# Redesigning a minibinder for a WapI family immunity protein

The target is a WapI family immunity protein from Methylophilaceae, and the binder is an 87-residue minibinder.

Target sequence: MKLAGHAFECEIDLSHTDSEGWMDATVKVKTHRFHGAYTCTIQKSEWLLLIETLKNLDLSVGKKTELKWWNMEENIYFKFKLSALGSLEIEYKFSPENSRVGPVLSGSFSADQSYIRTWESSALQEVGNAL

Starting binder sequence: GDSDEDEEDELESDEELRQDIEEAIRLLLELMQRDDDDEEAQQFRMQIRQVLRMIRKGRGGRDRGKRKEAMEELAALLQALKAFLSQ

The two are predicted to dock like this:
């Protein structure tokens, strides 16, 4: 899956679904000045909820809306802030170890309503890759 | 054969656990849409994550007793969380 906007790119590749729905995730993030890469665990239903969150965000176009998504280990966090006029600000936090002393990459990037369906389509495509 | 029945029973048990995990995750994401200032909501988030980690780490039978205990705790937390979210 590729989630991109202004001066921001995140790639999350899913693989190897086990019998409980746990998947390996490879995360690559690139901002204007910083980049990082790590692996973490995502449960299949968490990924499906990301897709649902993006669908709900798209359905909310025209209304001021704020939706959050993260995986349970809190390695990946997004807050999607949609304005009534269709502008979008995304706050992010990448925490490879989710620890008080571990590295964290956080910030925000801009997009607009037209990006939401691109993110949703990319996330849907990734489900097929993980199976 | 009997091995087919054993395999099917394992798949059904795995499916039941997977459904409980999925329910926990669904409720956890719903809880996450609330303000981070809610101390009770934060306690539920921490407890559910800890229980799910114990269940995942216990895969492969290395710590079946603790894994089973965590599965029972998950069931209790799910009921408590459903009550909390319906307020």
């Amino acid at each position: 899956m590729k989630l991109a906007g202004h001066a921001f790119e995140c790639e999350i590749d899913l693989s190897h679904t086990d019998s409980e729905g746990w998947m390996d995730a490879t995360v690559k993030v690139k901002t204007h000045r910083f980049h990082g890469a790590y692996t973490c665990t995502i449960q299949k239903s968490e990924w499906l909820l990301l897709i649902e969150t993006l669908k709900n965000l798209d359905l909310s176009v025209g209304k001021k809306t704020e939706l959050k998504w993260w995986n349970m280990e809190e390695n990946i966090y997004f807050k999607f802030k949609l304005s009534a006029l269709g502008s979008l600000e995304i706050e992010y936090k990448f925490s490879p170890e989710n620890s008080r002393v571990g590295p964290v990459l956080s910030g925000s990037f801009s997009a607009d309503q037209s990006y939401i369906r691109t993110w949703e389509s990319s996330a849907l495509q990734e489900v097929g890759n993980a199976l | 054969g009997d091995s087919d029945e054993d395999e099917e029973d394992e798949l059904e048990s795995d499916e039941e656990l997977r459904q409980d995990i999925e329910e926990a995750i669904r409720l956890l994401l719903e809880l996450m849409q609330r303000d981070d200032d809610d101390e009770e909501a934060q306690q539920f988030r921490m407890q559910i994550r800890q229980v799910l980690r114990m269940i995942r780490k216990g895969r492969g039978g290395r710590d079946r007793g603790k894994r089973k205990e965590a599965m029972e705790e998950l069931a209790a937390l799910l009921q408590a969380l459903k009550a909390f979210l319906s307020q």

Nothing here was measured in a lab: the structures are computed models, and each effect is called from how a structure prediction model rates the interface.

## 1. L17P and R56T

Problem: The variant makes two swaps in the starting design, L17P in helix 1 and R56T in helix 2. Will the target be bound less tightly after L17P and R56T?

Solution: Yes, less tightly, by prediction. In the starting design, the binder's R56 lies against the target's W22, T41 and E73 and forms a salt bridge with E73. T56 is short and uncharged, so it loses the salt bridge and keeps only slight contact with W22, M72 and E73. Position 17 grazes the target's E20 before and after, though proline can also disturb a helix. The loss of charge at 56 probably contributes, but the two swaps are not separated. The starting design remains the best so far.

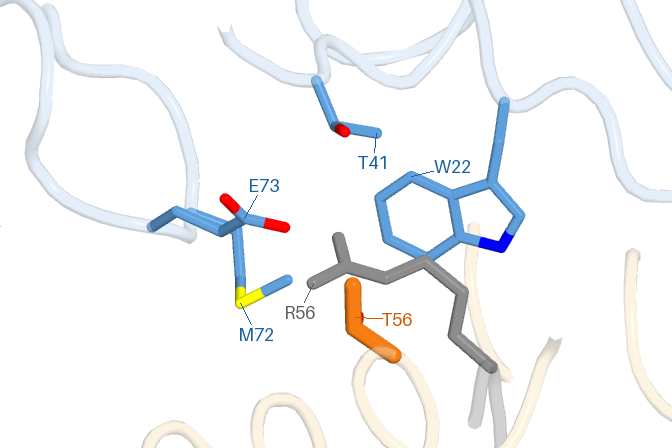
Close-up of R56T near the target's W22, T41, M72 and E73, with the old side chain in gray, the new one in orange and the target's residues in blue. These views use one predicted model apiece and draw its polar contacts as dashes; the discussion ignores those that don't recur across predictions.

## 2. E22I, I25N, R26A and R49I

Problem: Three swaps fall in helix 1 (E22I, I25N, R26A) and one in helix 2 (R49I). After them, how well does this binder bind?

Solution: Probably much less well than before. The binder's I25 sits against the target's Q43 and E46; N25 keeps E46 and gains a hydrogen bond to S45, but loses Q43. I22 has less contact with S45 than E22 had. R49 gives up its salt bridge with the target's E74, and I49 rests on M72 instead. R26 and A26 both make only slight contact with L49. A likely factor is the loss of greasy surface at 25 and of charge at 49, though four swaps at once leave the shares unknown. The starting design stays in place.

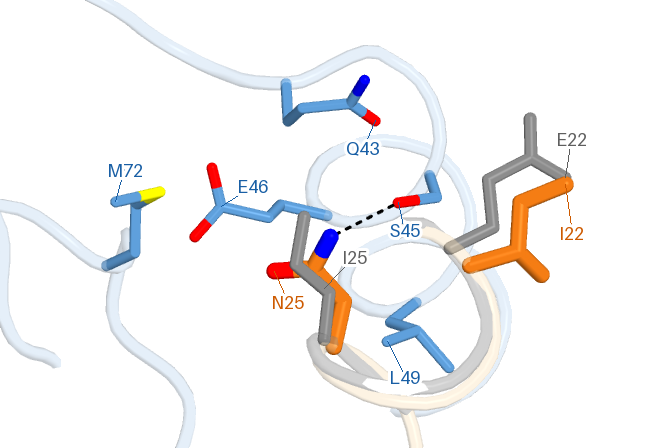
Close-up of I25N and E22I near the target's Q43, S45, E46, L49 and M72.

## 3. M32F and R59W

Problem: M32F is in helix 1 and R59W is in a loop. True or false: the M32F and R59W variant would outperform the best design so far in binding the target.

Solution: False; the two are predicted to roughly tie. The binder's M32 touches the target's W70. F32 keeps that contact and adds K68 and Y77, along with a hydrogen bond from the binder's own backbone to K68. Meanwhile R59, which pairs with the target's D18 and lies against E20, becomes a tryptophan with no lasting contact. A gain at 32 may be offsetting a loss at 59, but the variant can't show that. Neither swap is carried forward.

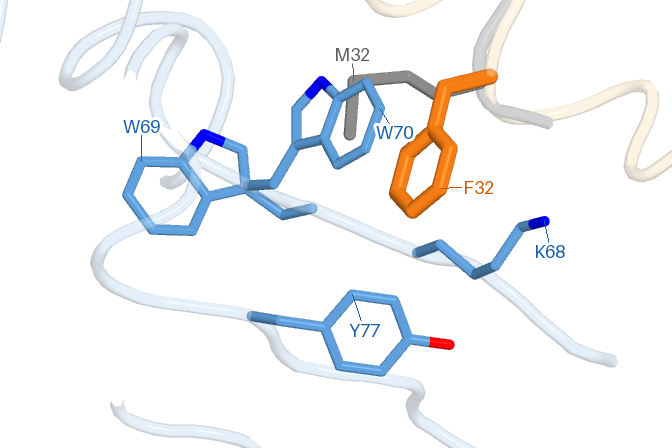
Close-up of M32F near the target's K68, W69, W70 and Y77.

## 4. E22D and R67M

Problem: E22D shortens an acidic side chain in helix 1, and R67M removes a positive charge in helix 3. Categorise this pair: affinity-enhancing, affinity-reducing or affinity-neutral.

Solution: Affinity-reducing, by prediction. The binder's D22 has only light contact with the target's Q43 and S45, where E22 sat firmly against S45. M67 can't keep R67's salt bridge with the target's E20. The binder's R59 picks up a salt bridge with E20, yet the variant still ranks lower, and R56 loses its packing against E73. The shorter acid and the missing charge are both plausible causes. The starting design is still the best so far.

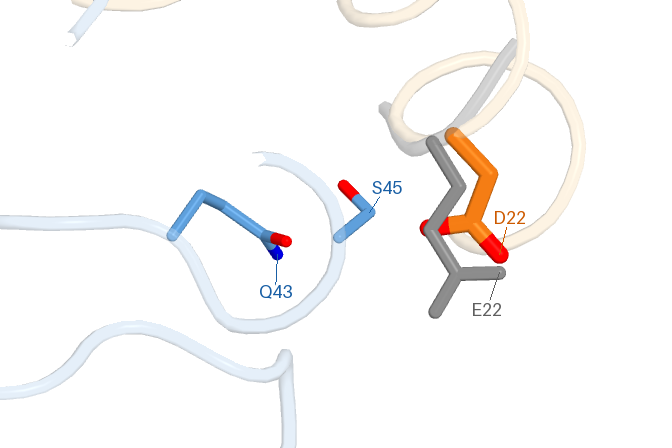
Close-up of E22D near the target's Q43 and S45.

## 5. R56V and R67Q

Problem: Two arginines become uncharged, R56V in helix 2 and R67Q in helix 3. Does this pair of swaps leave binding intact?

Solution: No, it is predicted to impair binding. The binder's V56 still rests on the target's W22 but loses T41, E73 and the salt bridge with E73. Q67 only grazes E20, which R67 had held by a salt bridge. The target offers acidic residues at both places, so losing two positive charges is a reasonable explanation. The starting design stands.

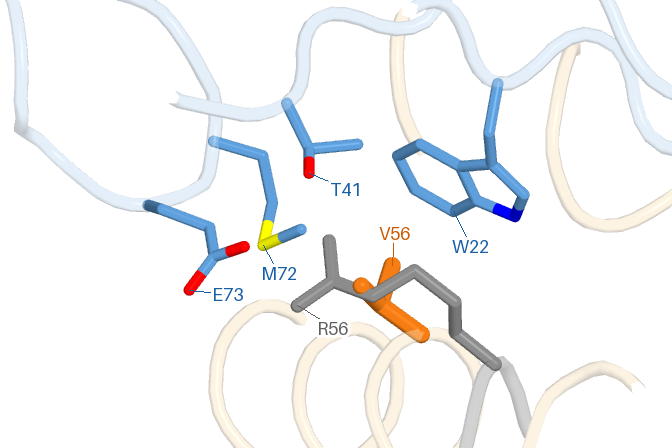
Close-up of R56V near the target's W22, T41, M72 and E73.

## 6. L29A, M32Y, R49Q and I55A

Problem: L29A and M32Y are in helix 1, R49Q and I55A in helix 2. Will the target be bound less tightly after these four swaps?

Solution: No, about equally tightly, by prediction. The binder's A29 is too small to keep L29's contact with the target's W69 and only brushes L49. Y32 stays on W70, as M32 did. Q49 trades a salt bridge with E74 for hydrogen bonds to E74 and to the backbone of M72, and it also packs against M72. I55 had little contact to lose. The binder's unchanged D36 gains a salt bridge with K68. New polar contacts may balance the lost greasy one. None of the four is carried forward.

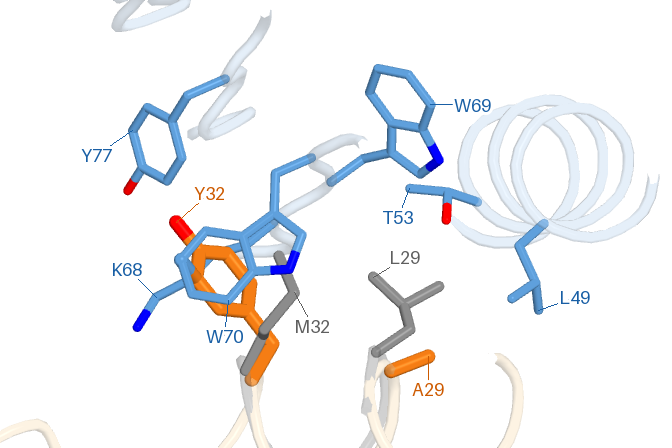
Close-up of M32Y and L29A near the target's L49, T53, K68, W69, W70 and Y77.

## 7. I25L and D36E

Problem: I25L reshapes a greasy side chain in helix 1, and D36E lengthens an acidic one in the loop that follows. After I25L and D36E, how well does this binder bind?

Solution: Probably better than before. The binder's L25 keeps the target's Q43 and E46 and adds M72. D36 had no lasting contact in the starting design, while E36 forms salt bridges with K68 and K79. The longer acid probably reaches the target's lysines more easily, though the two swaps were not tried apart. Both are carried forward, and this variant becomes the best design so far.

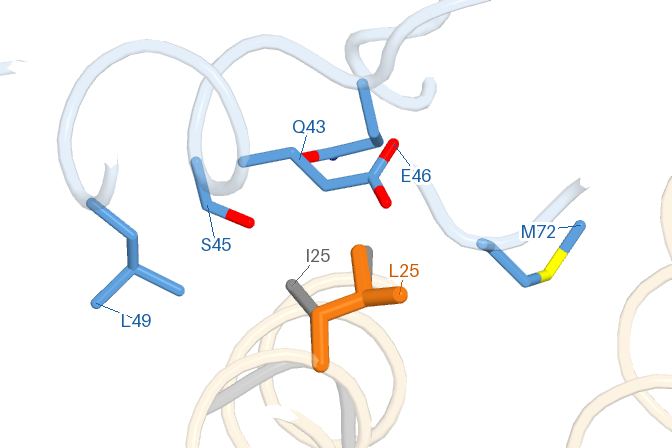
Close-up of I25L near the target's Q43, S45, E46, L49 and M72.

## 8. R26M and R34F

Problem: Two arginines in helix 1 become greasy, R26M and R34F. True or false: this variant would outperform the best design so far in binding the target.

Solution: False; it is predicted to underperform. The contacts explain little of this. The binder's M26 lies against the target's L49 just as R26 did, and position 34 touches nothing lasting with either residue. The one recorded loss is at the unchanged Q33, which no longer packs against K68. The best design so far keeps both arginines.

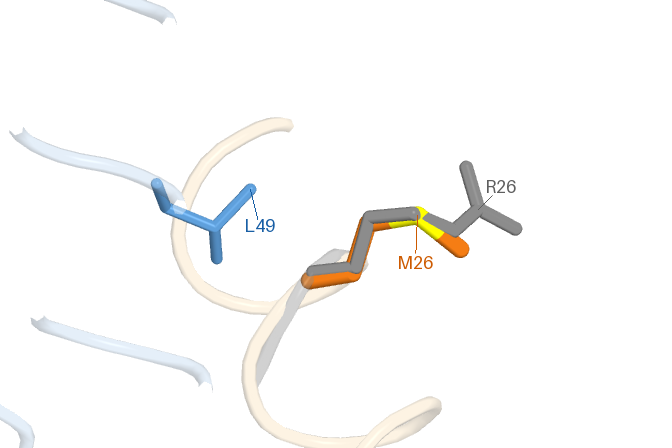
Close-up of R26M near the target's L49.

## 9. Q33E and R59G

Problem: Q33E puts a negative charge in helix 1, and R59G strips the side chain from a loop residue. Categorise the pair: affinity-enhancing, affinity-reducing or affinity-neutral.

Solution: Affinity-reducing, and strongly so, by prediction. The binder's Q33 packs against the target's K68 and its side chain hydrogen-bonds to K68's backbone; E33 only skims K68. R59 holds D18 by a salt bridge, S19 by a hydrogen bond, and packs on D18 and E20. Glycine, with no side chain, keeps just a trace of E20. Losing both anchors together probably matters, but their shares are unknown. The best design so far is unchanged.

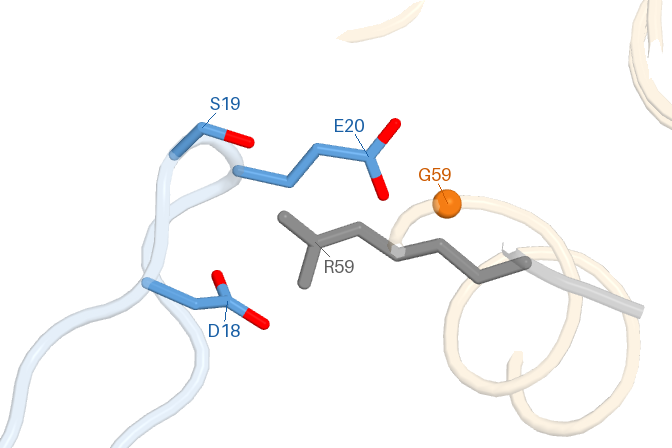
Close-up of R59G near the target's D18, S19 and E20.

## 10. E22F, L25D, L28R and R53K

Problem: E22F, L25D and L28R alter helix 1, and R53K alters helix 2. Does this set of swaps leave binding intact?

Solution: No, it is predicted to impair binding badly. The binder's D25 hydrogen-bonds to the target's S45 but loses L25's packing on Q43, E46 and M72, and its negative charge sits close to E46. F22 loses contact with S45, and K53 loses R53's salt bridge with E73. R28 does gain contacts with E46, W70 and M72, yet the variant ranks far lower. Placing like charges together at 25 is one likely cause among several. Nothing is carried forward.

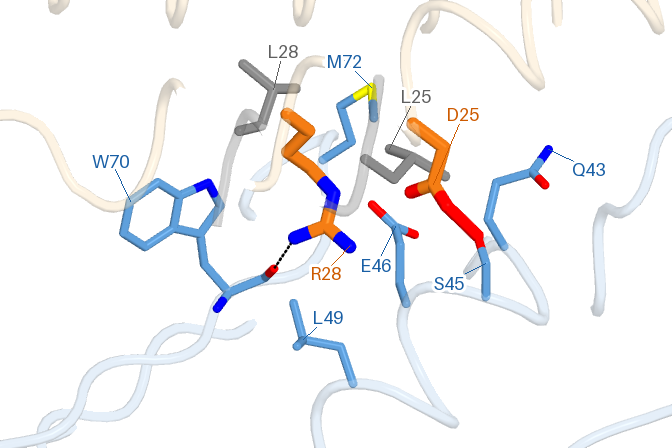
Close-up of L25D and L28R near the target's Q43, S45, E46, L49, W70 and M72.

## 11. Q33N and L52I

Problem: Q33N shortens a polar side chain in helix 1, and L52I changes the shape of a greasy one in helix 2. Will the target be bound less tightly after Q33N and L52I?

Solution: No, more tightly, by prediction. The binder's N33 keeps both the packing on the target's K68 and the hydrogen bond to its backbone. I52 stays on M72 and adds W22. Against that, the binder's R53 loses its packing on E73 and R56 loses its salt bridge there, so the contacts give only a partial explanation. Extra greasy contact with W22 may help. Both swaps join I25L and D36E in the best design so far.

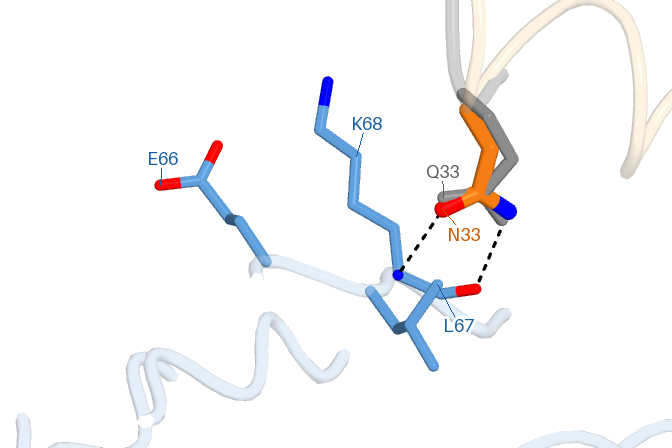
Close-up of Q33N near the target's E66, L67 and K68.

## 12. D14R, R18L, R45F and R49Q

Problem: D14R and R18L are in helix 1, R45F and R49Q in helix 2. After these swaps, how well does this binder bind?

Solution: Probably better than before. The binder's F45 gives up R45's salt bridge with the target's E74 but still packs on W70 and E74, and an aromatic ring suits a tryptophan neighbor. Q49 hydrogen-bonds to E74 and keeps its bond to the backbone of M72. L18 packs on E20, where R18 had no lasting contact, and R14 just reaches S19 and E20. The credit belongs to the group, not to any one swap. All four are carried forward in the new best design so far.

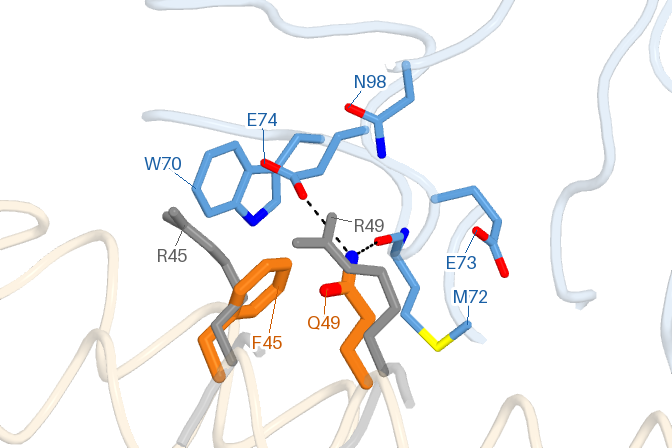
Close-up of R49Q and R45F near the target's W70, M72, E73, E74 and N98.

## 13. R26Y and L28Y

Problem: Two tyrosines enter helix 1, R26Y and L28Y. True or false: this variant would outperform the best design so far in binding the target.

Solution: False; it is predicted to fall far short. Y28 looks busy, with packing on the target's W70 and M72 and hydrogen bonds to W70 and to the backbone of M72, where L28 had no lasting contact. But Y26 loses R26's contact with L49, and the binder's E22, L25 and L29 lose their contacts with S45, Q43 and W69. The bulkier side chain at 28 may disturb its neighbors. The best design so far stays.

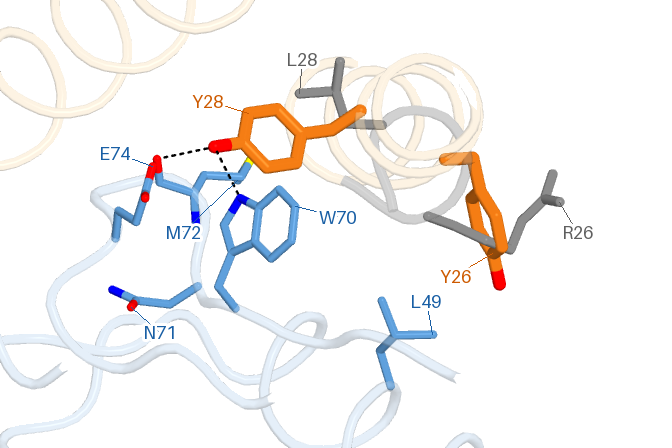
Close-up of L28Y and R26Y near the target's L49, W70, N71, M72 and E74.

## 14. L28Y and R67K

Problem: L28Y is in helix 1, and R67K exchanges one positive residue for another in helix 3. Categorise the pair: affinity-enhancing, affinity-reducing or affinity-neutral.

Solution: Affinity-reducing, by a large predicted margin. The binder's K67 keeps the salt bridge with the target's E20, so its contacts show no fault. Y28 makes the same new contacts with W70 and M72 as in the previous variant, while E22 again loses S45, L25 loses Q43, and R26 loses L49. That points toward position 28, without proving it. Neither swap is kept.

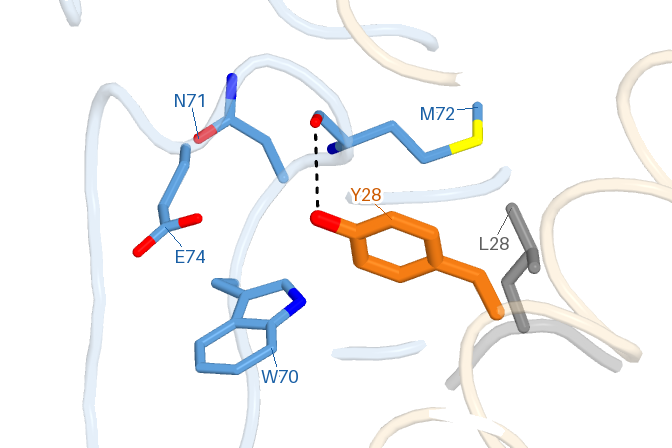
Close-up of L28Y near the target's W70, N71, M72 and E74.

## 15. D4P and L28Y

Problem: D4P is near the start of helix 1, and L28Y is further along it. Does this pair of swaps leave binding intact?

Solution: No, it is predicted to impair binding badly. Position 4 has no lasting contact with the target as either residue. Y28 again gains W70 and M72, and again the binder's E22, L25 and R26 lose S45, Q43 and L49. With three different partners, L28Y comes with the same large predicted loss, which suggests that the new contacts cost more than they return. The best design so far is unchanged.

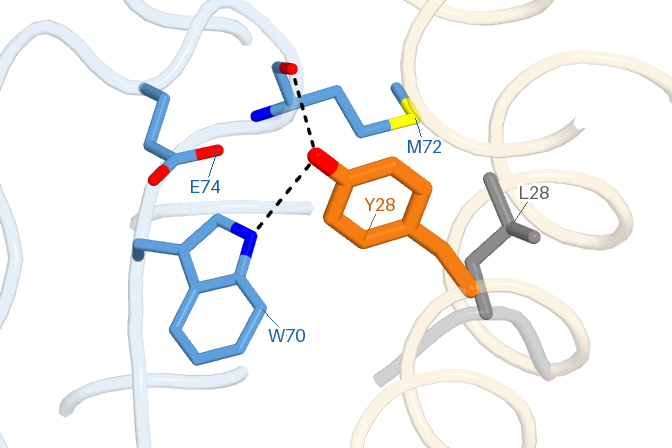
Close-up of L28Y near the target's W70, M72 and E74.

## 16. L17F, E22F, R53K and R56K

Problem: L17F and E22F add aromatic rings to helix 1, while R53K and R56K trade arginine for lysine in helix 2. Will the target be bound less tightly after these swaps?

Solution: Yes, far less tightly, by prediction. The binder's K53 loses R53's salt bridge with the target's E73 and is left with faint contacts. K56 keeps its salt bridge with E73 and its packing, and F22 touches both S45 and L49, so neither looks poor by contacts alone. F17 only grazes E20, as L17 did. The unchanged E36 loses its hydrogen bond to Y77. The weakened hold on E73 at 53 may contribute, but the size of the drop is not fully explained. Nothing is carried forward.

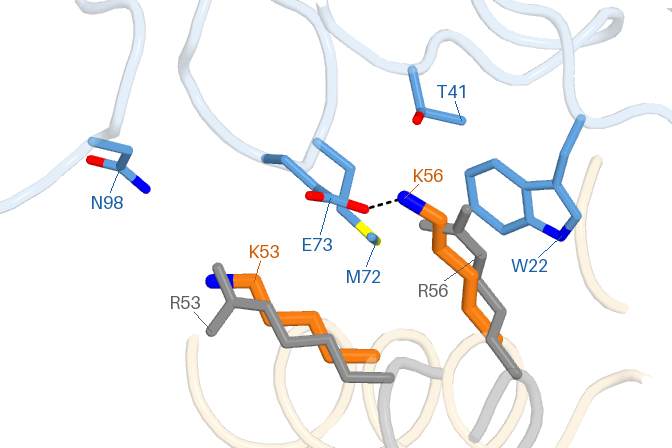
Close-up of R56K and R53K near the target's W22, T41, M72, E73 and N98.

## 17. E22L, L29M, N33Q and F45K

Problem: E22L, L29M and N33Q are in helix 1, and F45K is in helix 2. After these swaps, how well does this binder bind?

Solution: Probably much less well than before. The binder's M29 only brushes the target's L49 and loses W69. Q33 loses the hydrogen bond to K68's backbone that N33 makes. K45 gains a salt bridge with E74 but gives up F45's packing on W70. L22 still touches S45. Loss of greasy and aromatic contact is a likely factor, with the shares unresolved. The best design so far stands.

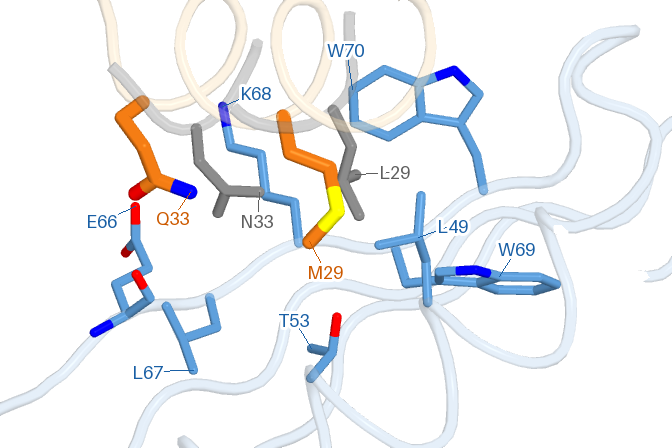
Close-up of L29M and N33Q near the target's L49, T53, E66, L67, K68, W69 and W70.

## The final design

The variant from problem 12 ends as the best overall and is predicted to bind far better than the starting design. It carries D14R, R18L, I25L, Q33N, D36E, R45F, R49Q and L52I.

Final binder sequence: GDSDEDEEDELESREELLQDIEEALRLLLELMNRDEDDEEAQQFFMQIQQVIRMIRKGRGGRDRGKRKEAMEELAALLQALKAFLSQ

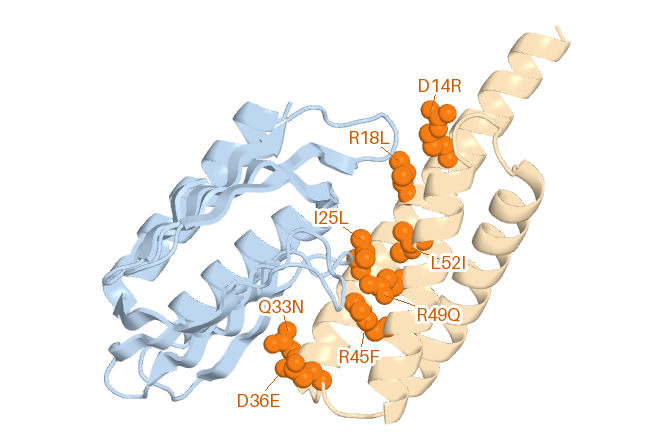
The whole final complex, with the target in pale blue, the binder in pale orange and the side chains that differ from the start as orange spheres.

## What this target wants from a binder

The predictions favor a greasy residue at the binder's position 25, set against the target's Q43, E46 and M72. Leucine appears in a better variant, while asparagine and aspartate appear in much worse ones. Isoleucine at 52, against W22 and M72, and phenylalanine at 45, against W70, also belong to improved designs. Position 32 seems tolerant: methionine, phenylalanine and tyrosine all sit on W70.

Around the target's acidic D18, E20 and E73, the predictions favor arginine at 53, 56, 59 and 67. The swaps tried at 53, 56 and 67 all sit in lower-ranked variants, even where lysine keeps the salt bridge. Position 59 is less certain, since R59W comes with a tie. Near the target's K68, a glutamate at 36 and a side chain at 33 that can hydrogen-bond to the backbone look useful. At 49, glutamine serves at least as well as arginine in the variants tried.

The predictions favor leaving E22, R26 and L28 alone. Every variant that changes one of them ranks lower, though always with other swaps alongside. L28Y is the clearest warning: a residue can gain contacts of its own while its neighbors lose theirs.